Scientist: What is the starting design, and how does it sit on its target?

Colleague: It is a nanobody against a DUF306 domain-containing protein from Streptococcus, possibly just one domain of it. All structures and binding outcomes here are computed, with none measured experimentally.

Scientist: The target sequence is: MASISVSQAIQPKFEQMAHVMLTTTFDEAYVYADGKRTDKIDGYRADFLVMTGDLAGLTFTAKFEKLPANVQQMQQYRMKFDAERTKVYVRQGQIGMSVWATELEPLAQSQK

The starting nanobody is: EVQLVESGGGLVQAGGSLRLSCVASGITFSIQNVAWYRQPPGNERDWVATIYKDGSVYADSVKGRFTVSRDNAKNTLYLQMNSLEPEDTATYYCWDRFYMIWGQGTLVTVSS

Structure prediction before any mutation:
Amino acid sequence: MASISVSQAIQPKFEQMAHVMLTTTFDEAYVYADGKRTDKIDGYRADFLVMTGDLAGLTFTAKFEKLPANVQQMQQYRMKFDAERTKVYVRQGQIGMSVWATELEPLAQSQK
Amino acid sequence: EVQLVESGGGLVQAGGSLRLSCVASGITFSIQNVAWYRQPPGNERDWVATIYKDGSVYADSVKGRFTVSRDNAKNTLYLQMNSLEPEDTATYYCWDRFYMIWGQGTLVTVSS
Repeated sequence: MASISVSQAIQPKFEQMAHVMLTTTFDEAYVYADGKRTDKIDGYRADFLVMTGDLAGLTFTAKFEKLPANVQQMQQYRMKFDAERTKVYVRQGQIGMSVWATELEPLAQSQK
Repeated sequence: EVQLVESGGGLVQAGGSLRLSCVASGITFSIQNVAWYRQPPGNERDWVATIYKDGSVYADSVKGRFTVSRDNAKNTLYLQMNSLEPEDTATYYCWDRFYMIWGQGTLVTVSS
């Protein structure tokens, strides 16, 4: 039964956090071969921000295999990810994430 | 060479208001992602608010009381803080995600 990756270790709490989409649209993510971009699209990406928990304020790019429907800026979501494809790293003293998302589920809008 | 400089901190009574400024030099503020964080005495740095393009996102603890804005002509990010509470006492920092730089901070003390 082996070791747990950093992505697997944070997955339970990350998936309980609220996330908000920072952009209004998704960008196409292109397949790269031999360090060069091809014309093939393998996903769609957008920037998100963690709203709650000890990662609050963390901005990250989430990539989806299929274009999510009916997403709205400022809407809060629960997000699930593929731990084997998601990378967690430290850069200039801050945690960063490159997320391969598998689900995006809207949460109820908070009231005052 | 590139610097963010916060100002506008000081001592204020609970219930009062204060406006913080963050001026960038050596670069133009990224339109993508600029943010305010704060570090209460003896505690970790907490996320406060983020501007992404023309949208803004707030931590729950400050939502409705704080407003983040920018003046592109003056290359300045603002934080308007209303209805201040003693728990808002902290050193406030601005952050630019694109350049991955912090300011030096400005101290806000809220007395009861």

Colleague: Numbering runs sequentially along each chain. The binder covers several target strands and adjoining loops. Its framework W47 lies against target L49, M51, A56 and G57, while its Y37 hydrogen-bonds to the backbone of that glycine. In CDR2, T50 touches target L49, V57 meets target V20, M51 and M74, and Y52 rests on target L22, T23 and D47, hydrogen-bonding to the aspartate. N33 in CDR1 and R97 in CDR3 hydrogen-bond to target T59. Also in CDR3, W95 lies on target Q94, and M100 on target R91 and Q92.

Scientist: What does the replacement N33S do?

Colleague: Predicted affinity is about the same. The shorter serine loses the hydrogen bond to target T59, which suggests that bond contributes little. The starting design stays.

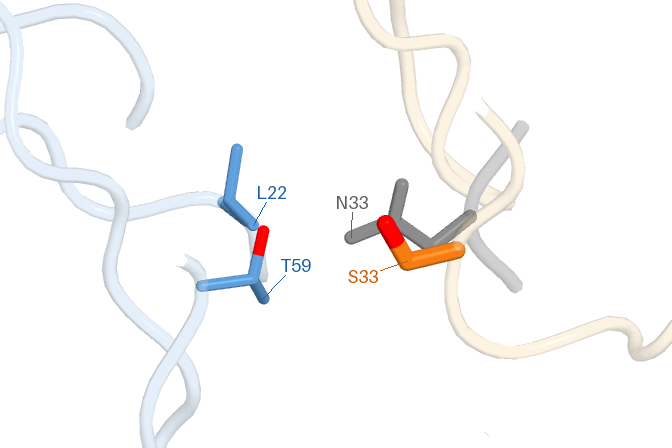
N33S near target L22 and T59, with the old side chain gray, the new one orange and target residues blue. Throughout, dashed lines are the polar contacts of just the one model drawn; the text follows the consensus of the predictions, so the two can differ.

Scientist: And Y52W/R97E/Y99D?

Colleague: It ranks about level, so it is not kept. Tryptophan gives up the bond to target D47 but bonds to the backbone of target L22 and reaches M74. E97 bonds to target T59 as arginine did, despite the reversed charge, while binder N33 loses its bond there. Position 99 only grazes target Q92 either way.

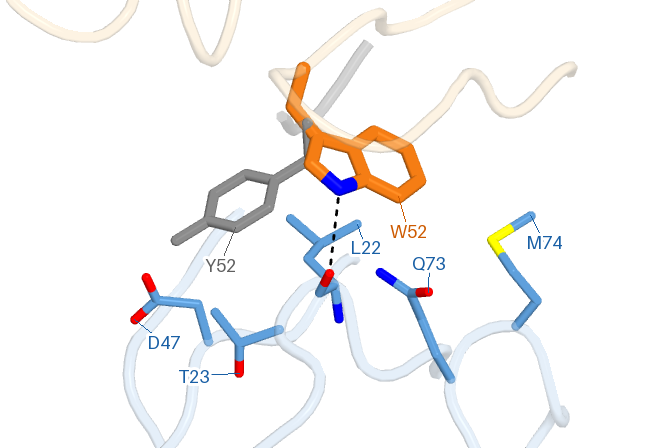
Y52W beside target L22, T23, D47 and M74.

Scientist: What about Y52V/R97H/Y99N?

Colleague: Predicted affinity rises, and this becomes the best design so far. The replaced residues actually touch less: V52 keeps only target L22, H97 scarcely reaches target T59, and N99 has no lasting contact. The gains come elsewhere. Binder Y37 hydrogen-bonds to target Q94, W95 meets target Q92, and framework W102 bonds to the backbone of Q92. Smaller side chains may let that edge settle closer, but no single replacement can take the credit.

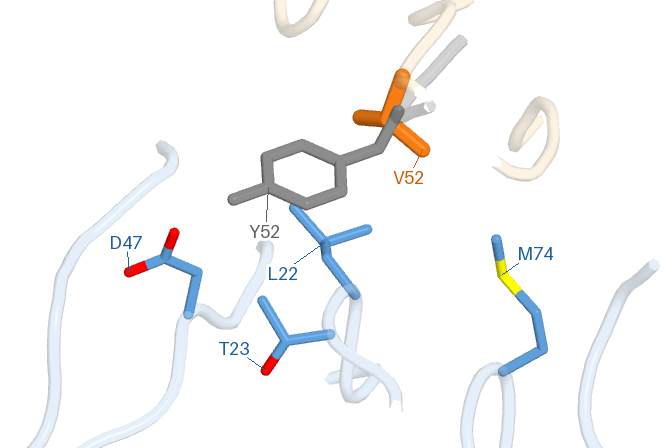
Y52V beside target L22, T23 and D47.

Scientist: Building on that, how does T50K fare?

Colleague: Predicted affinity falls sharply, and the variant has no reliable placement on the target. Threonine sat against target L49, where a long, charged lysine is probably hard to accommodate. T50 stays.

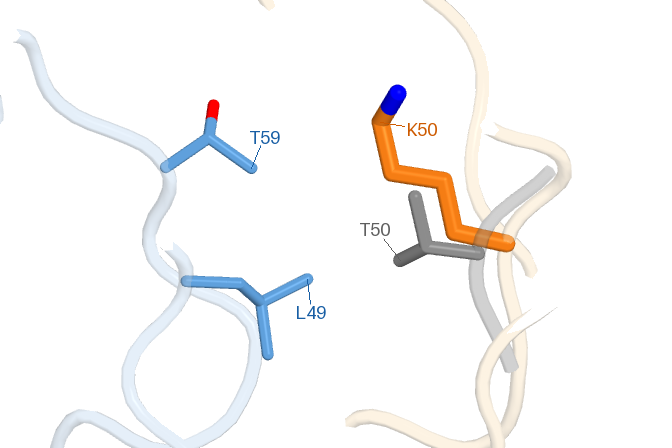
T50K laid onto the earlier design's pose, near target L49 and T59.

Scientist: What happens with M100K?

Colleague: Predicted affinity hardly changes. Lysine loses methionine's contact with target R91, and the binder shifts. Its N33, V52 and K53 pick up target L22, Q73 and T24 respectively, while the recently gained contacts with target Q92 and Q94 disappear. The exchange seems to balance out, and M100 stays.

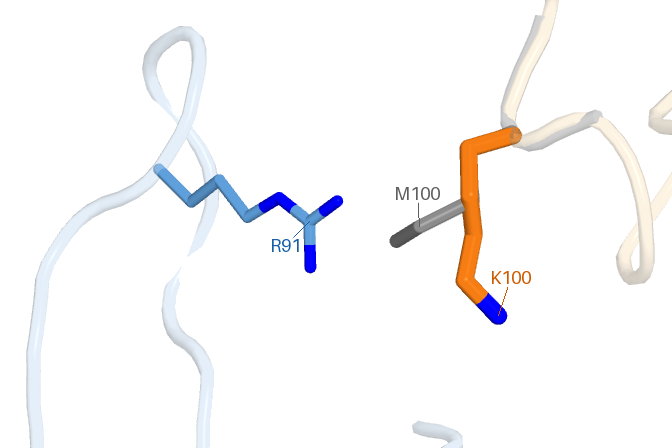
M100K near target R91, with the old binder laid onto the new pose.

Scientist: And V52A/Y58F/A59L in CDR2?

Colleague: That ranks lower and is dropped. Alanine hardly reaches target L22, position 58 loses a backbone hydrogen bond to target Q111, and position 59 makes no lasting contact in either form. Binder W95 also leaves target Q92. Thinner packing may be the cause, though the replacements cannot be separated.

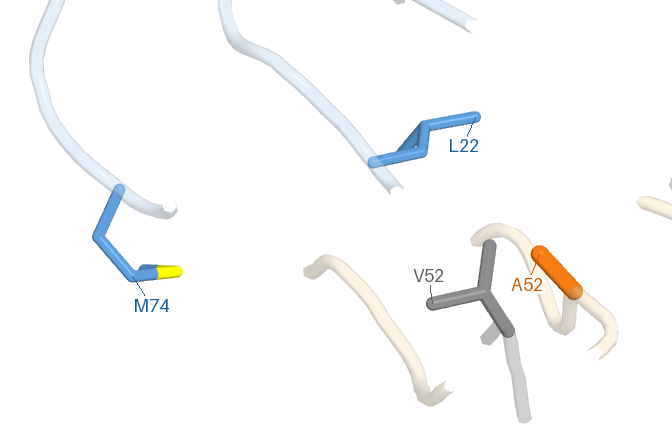
V52A near target L22 and M74.

Scientist: What does G55L do in the same loop?

Colleague: Predicted affinity is higher, making this the best design so far. Glycine only brushed target M74, whereas leucine nestles against target L22, Q73 and M74. It plausibly covers a largely nonpolar patch that glycine left open. Binder K53 also gains contact with target T23 and a salt bridge to target D47.

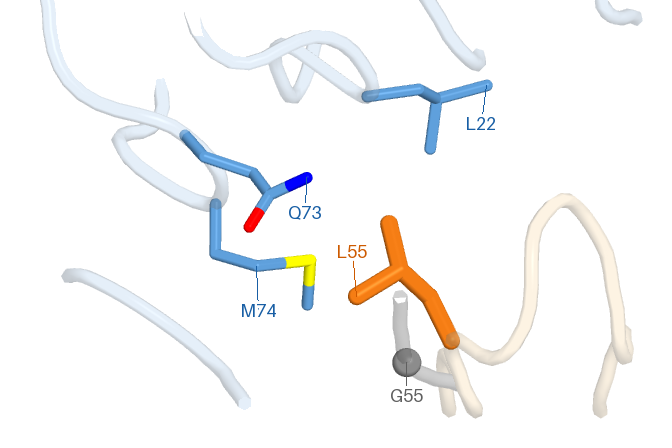
G55L beside target L22, Q73 and M74.

Scientist: With L55 in place, what does M100K do?

Colleague: This time predicted affinity falls steeply, so M100 stays. The binder shifts, and lysine leaves target R91 to end up just grazing target D47. Binder V52 loses target L22, and K53 loses both T23 and its salt bridge. A replacement that is neutral in one sequence can be costly in a close relative.

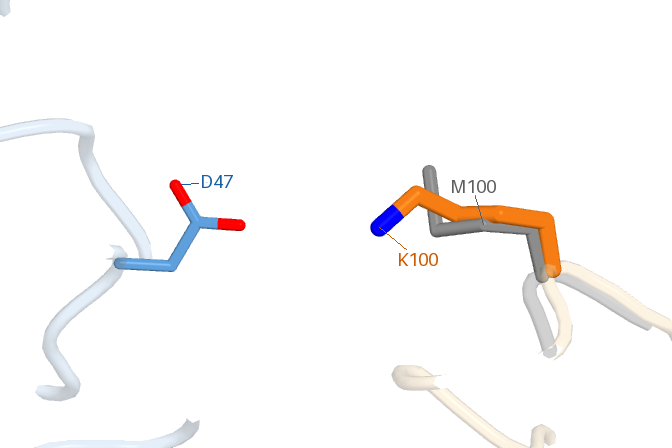
M100K near target D47, with the old binder laid onto the new pose.

Scientist: How about L55D?

Colleague: It ranks far lower. Aspartate hydrogen-bonds to target Q73 and still touches M74, but loses L22, and binder K53's salt bridge breaks. The new bond apparently cannot pay for putting a charge against a greasy surface. Leucine stays.

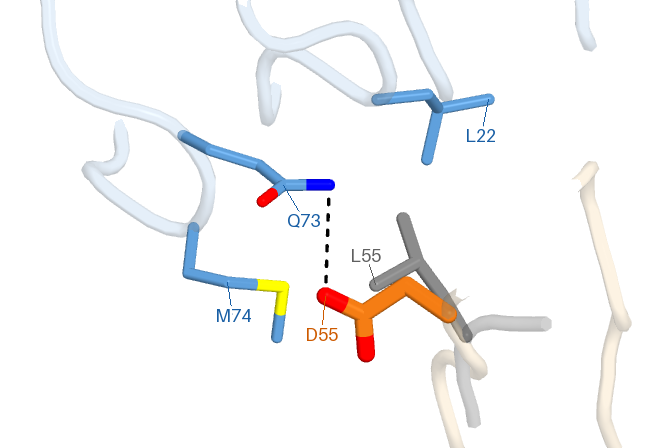
L55D beside target L22, Q73 and M74.

Scientist: And N33F/S56D/Y58S?

Colleague: Predicted affinity is much lower, with no dependable pose, and the variant is set aside. Phenylalanine cannot make N33's hydrogen bond to target T59, while S56 and Y58 had only skimmed target M74 and M51. Added bulk or charge could be responsible, but the old contacts do not settle it.

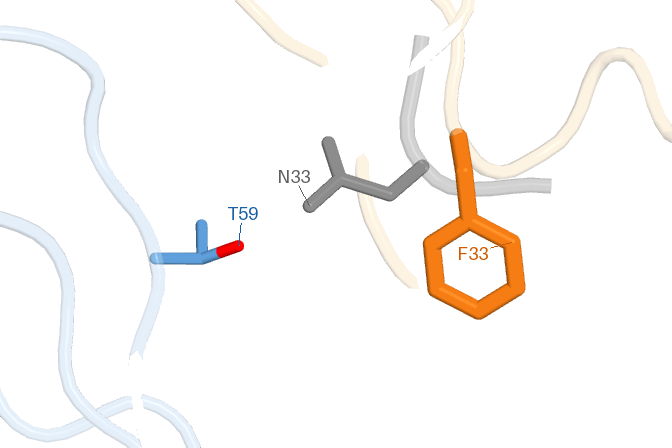
N33F laid onto the earlier design's pose, near target T59.

Scientist: What comes of L55R/V57G/N99D?

Colleague: Predicted affinity falls a long way, again without a trustworthy pose, so none is kept. L55 covered target L22, Q73 and M74, V57 covered target M51 and M74, and N99 had no lasting contact. Charging one nonpolar side chain and deleting the other probably undermines that shared patch.

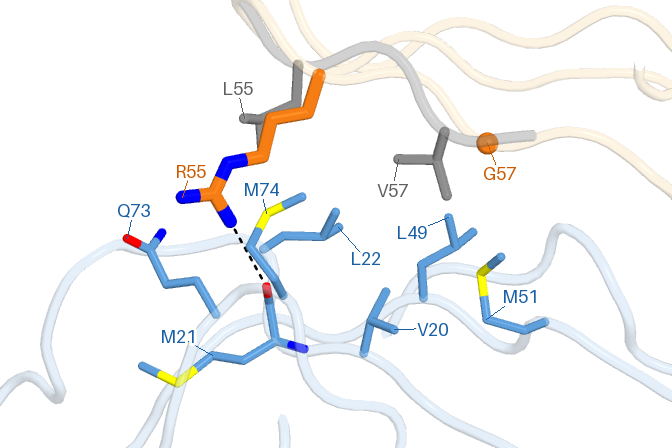
L55R/V57G near target L22, M51, Q73 and M74.

Scientist: And the uncharged L55N?

Colleague: It ranks lower, though the drop is smaller than with aspartate. Asparagine retains only target M74, and binder K53 lets go of target T23 and D47. Since asparagine is close to leucine in size, nonpolar character seems to matter here, and L55 remains.

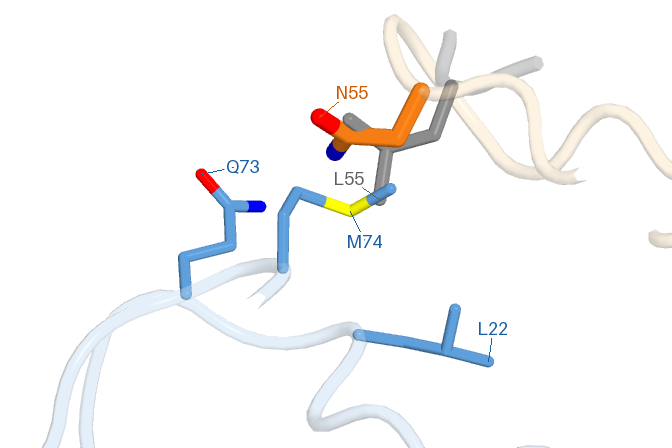
L55N beside target L22, Q73 and M74.

Scientist: What about V34L in CDR1?

Colleague: Predicted affinity is essentially unchanged, and V34 stays. Neither side chain engages the target. Binder K53 loses its contacts with target T23 and D47 here too, which suggests that its salt bridge is dispensable.

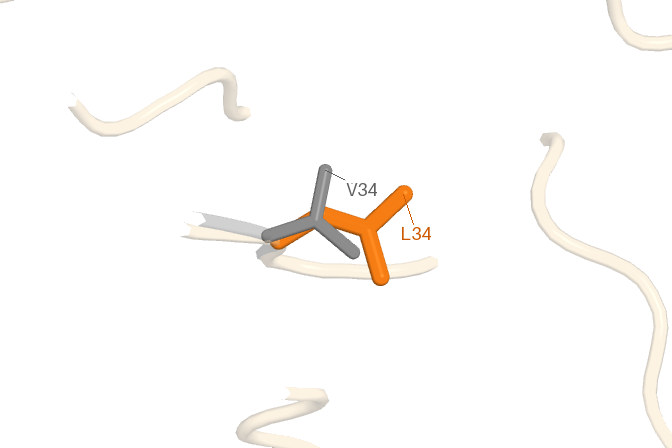
V34L, with no target residue close enough to draw.

Scientist: How does T50K/L55W/V57P do?

Colleague: It ranks far lower and is dropped, although the binder still makes contacts in a shifted pose. K50 touches target L22 and L49 and bonds to T59. W55 trades target L22 for V20, and P57 trades target M74 for L49. Binder H97 gains target T59, while K53 loses T23 and D47. The contacts alone do not explain the fall, but T50K was costly by itself, so tryptophan and proline cannot be judged here.

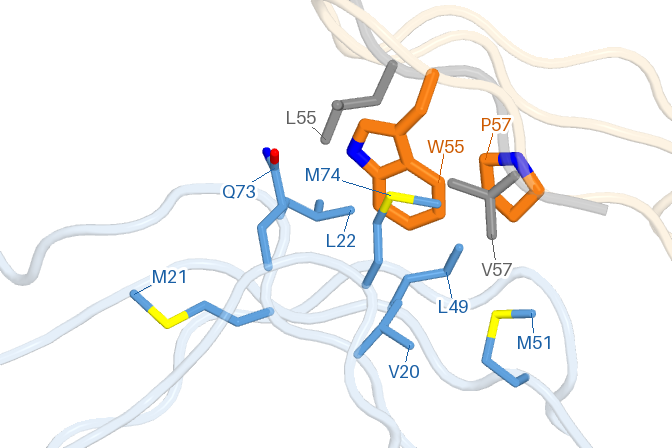
L55W/V57P near target V20, L22, L49, M51, Q73 and M74.

Scientist: And V52Y/S56T/M100K?

Colleague: Predicted affinity rises, and this is now the best design so far. The restored tyrosine spans target L22, T23 and D47 and hydrogen-bonds to D47, as binder K53 withdraws from T23 and D47. T56 skims target M74 just as serine did. K100 stays against target R91 this time, and binder H97 gains contact with target T59. Tyrosine may steady the pose enough to accommodate the lysine, but its contribution is not isolated.

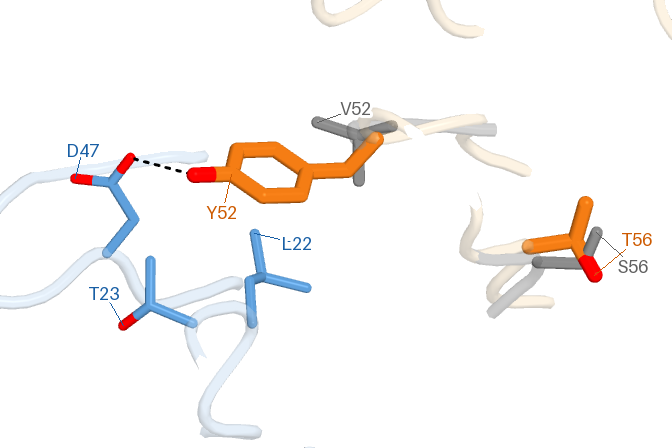
V52Y/S56T near target L22, T23 and D47.

Scientist: From there, what does I31N/V57I/H97D do?

Colleague: It ranks about the same and is not adopted. Isoleucine at 57 adds target L22 to M51 and M74, while D97 loses target T59. Position 31 stays clear of the target. The changes may offset each other, or each may matter little.

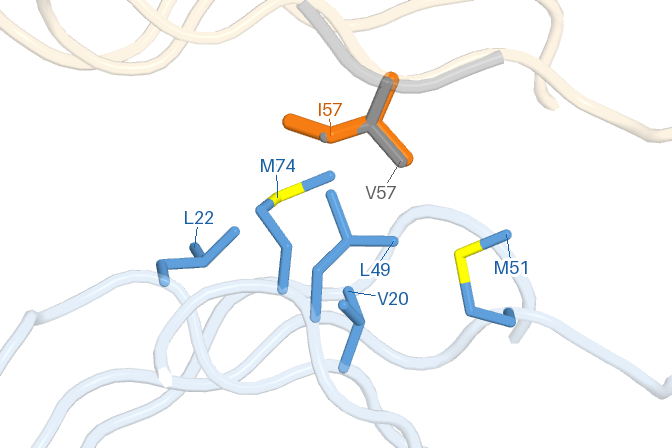
V57I beside target L22, M51 and M74.

Scientist: And T28I in CDR1?

Colleague: Predicted affinity holds steady. Neither residue makes lasting contact with the target, so the added nonpolar surface seems to have nothing to cover. T28 stays.

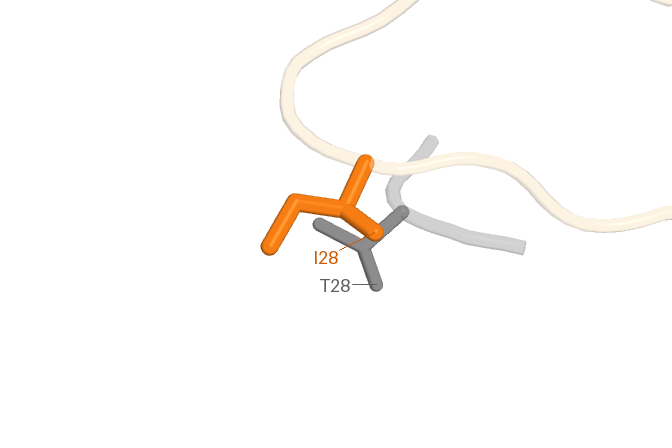
T28I, with no target residue within drawing range.

Scientist: What about T28I/K53G/V57I?

Colleague: Predicted affinity is far lower, so it is not kept. Positions 28 and 53 lack lasting contacts before and after. I57 adds target L22 and L49, but binder T50 loses L49, L55 loses target M74, and W95 loses target Q92. The other replacements appeared in level variants, so suspicion falls on K53G. Glycine might loosen CDR2, though it is never tested alone.

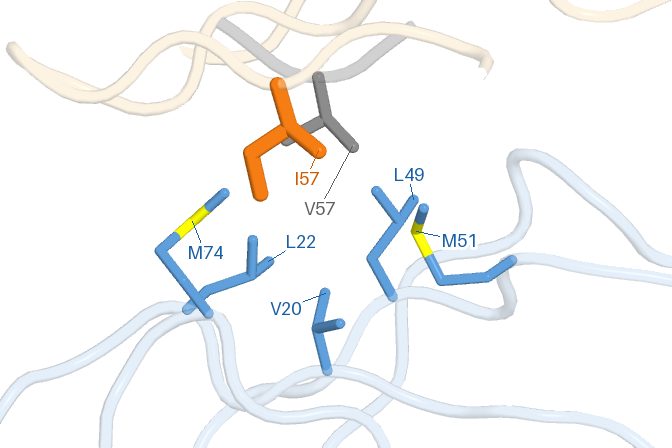
V57I beside target L22, L49, M51 and M74.

Scientist: Which design ranks best overall?

Colleague: The one carrying G55L/S56T/R97H/Y99N/M100K relative to the start, with position 52 back to tyrosine. Its predicted affinity is far higher than the starting design's, and its interface is modelled with confidence.

Its sequence is: EVQLVESGGGLVQAGGSLRLSCVASGITFSIQNVAWYRQPPGNERDWVATIYKDLTVYADSVKGRFTVSRDNAKNTLYLQMNSLEPEDTATYYCWDHFNKIWGQGTLVTVSS

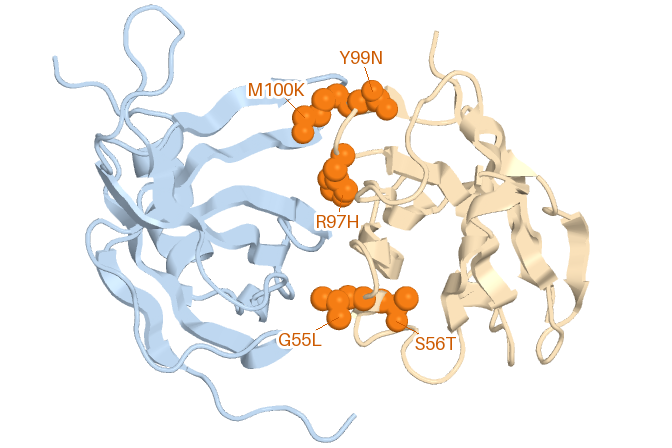
The final complex, with the target pale blue, the binder pale orange and side chains that differ from the start as orange spheres.

Scientist: So what does this target want from a binder?

Colleague: The predictions favor nonpolar cover over target L22, L49, M51 and M74, supplied by binder W47, a compact T50, L55 and a branched side chain such as valine at 57. Leucine at 55 is the clearest single gain. Tyrosine at 52 combines packing with a hydrogen bond to target D47, although valine also serves.

Around that patch, the favored design has binder Y37 bonding to target G57 and Q94, and W95 and W102 engaging target Q92 and Q94. Its H97 meets target T59, K100 meets R91, and framework K63 reaches K112. The framework residues and W95 are never varied, so their importance is inferred from contacts alone.

The predictions argue against lysine at 50, aspartate or asparagine at 55 and, less certainly, glycine at 53 or 57. Lysine at 100 depends on the surrounding sequence, and a new hydrogen bond appears to be a poor trade for lost nonpolar packing at 55.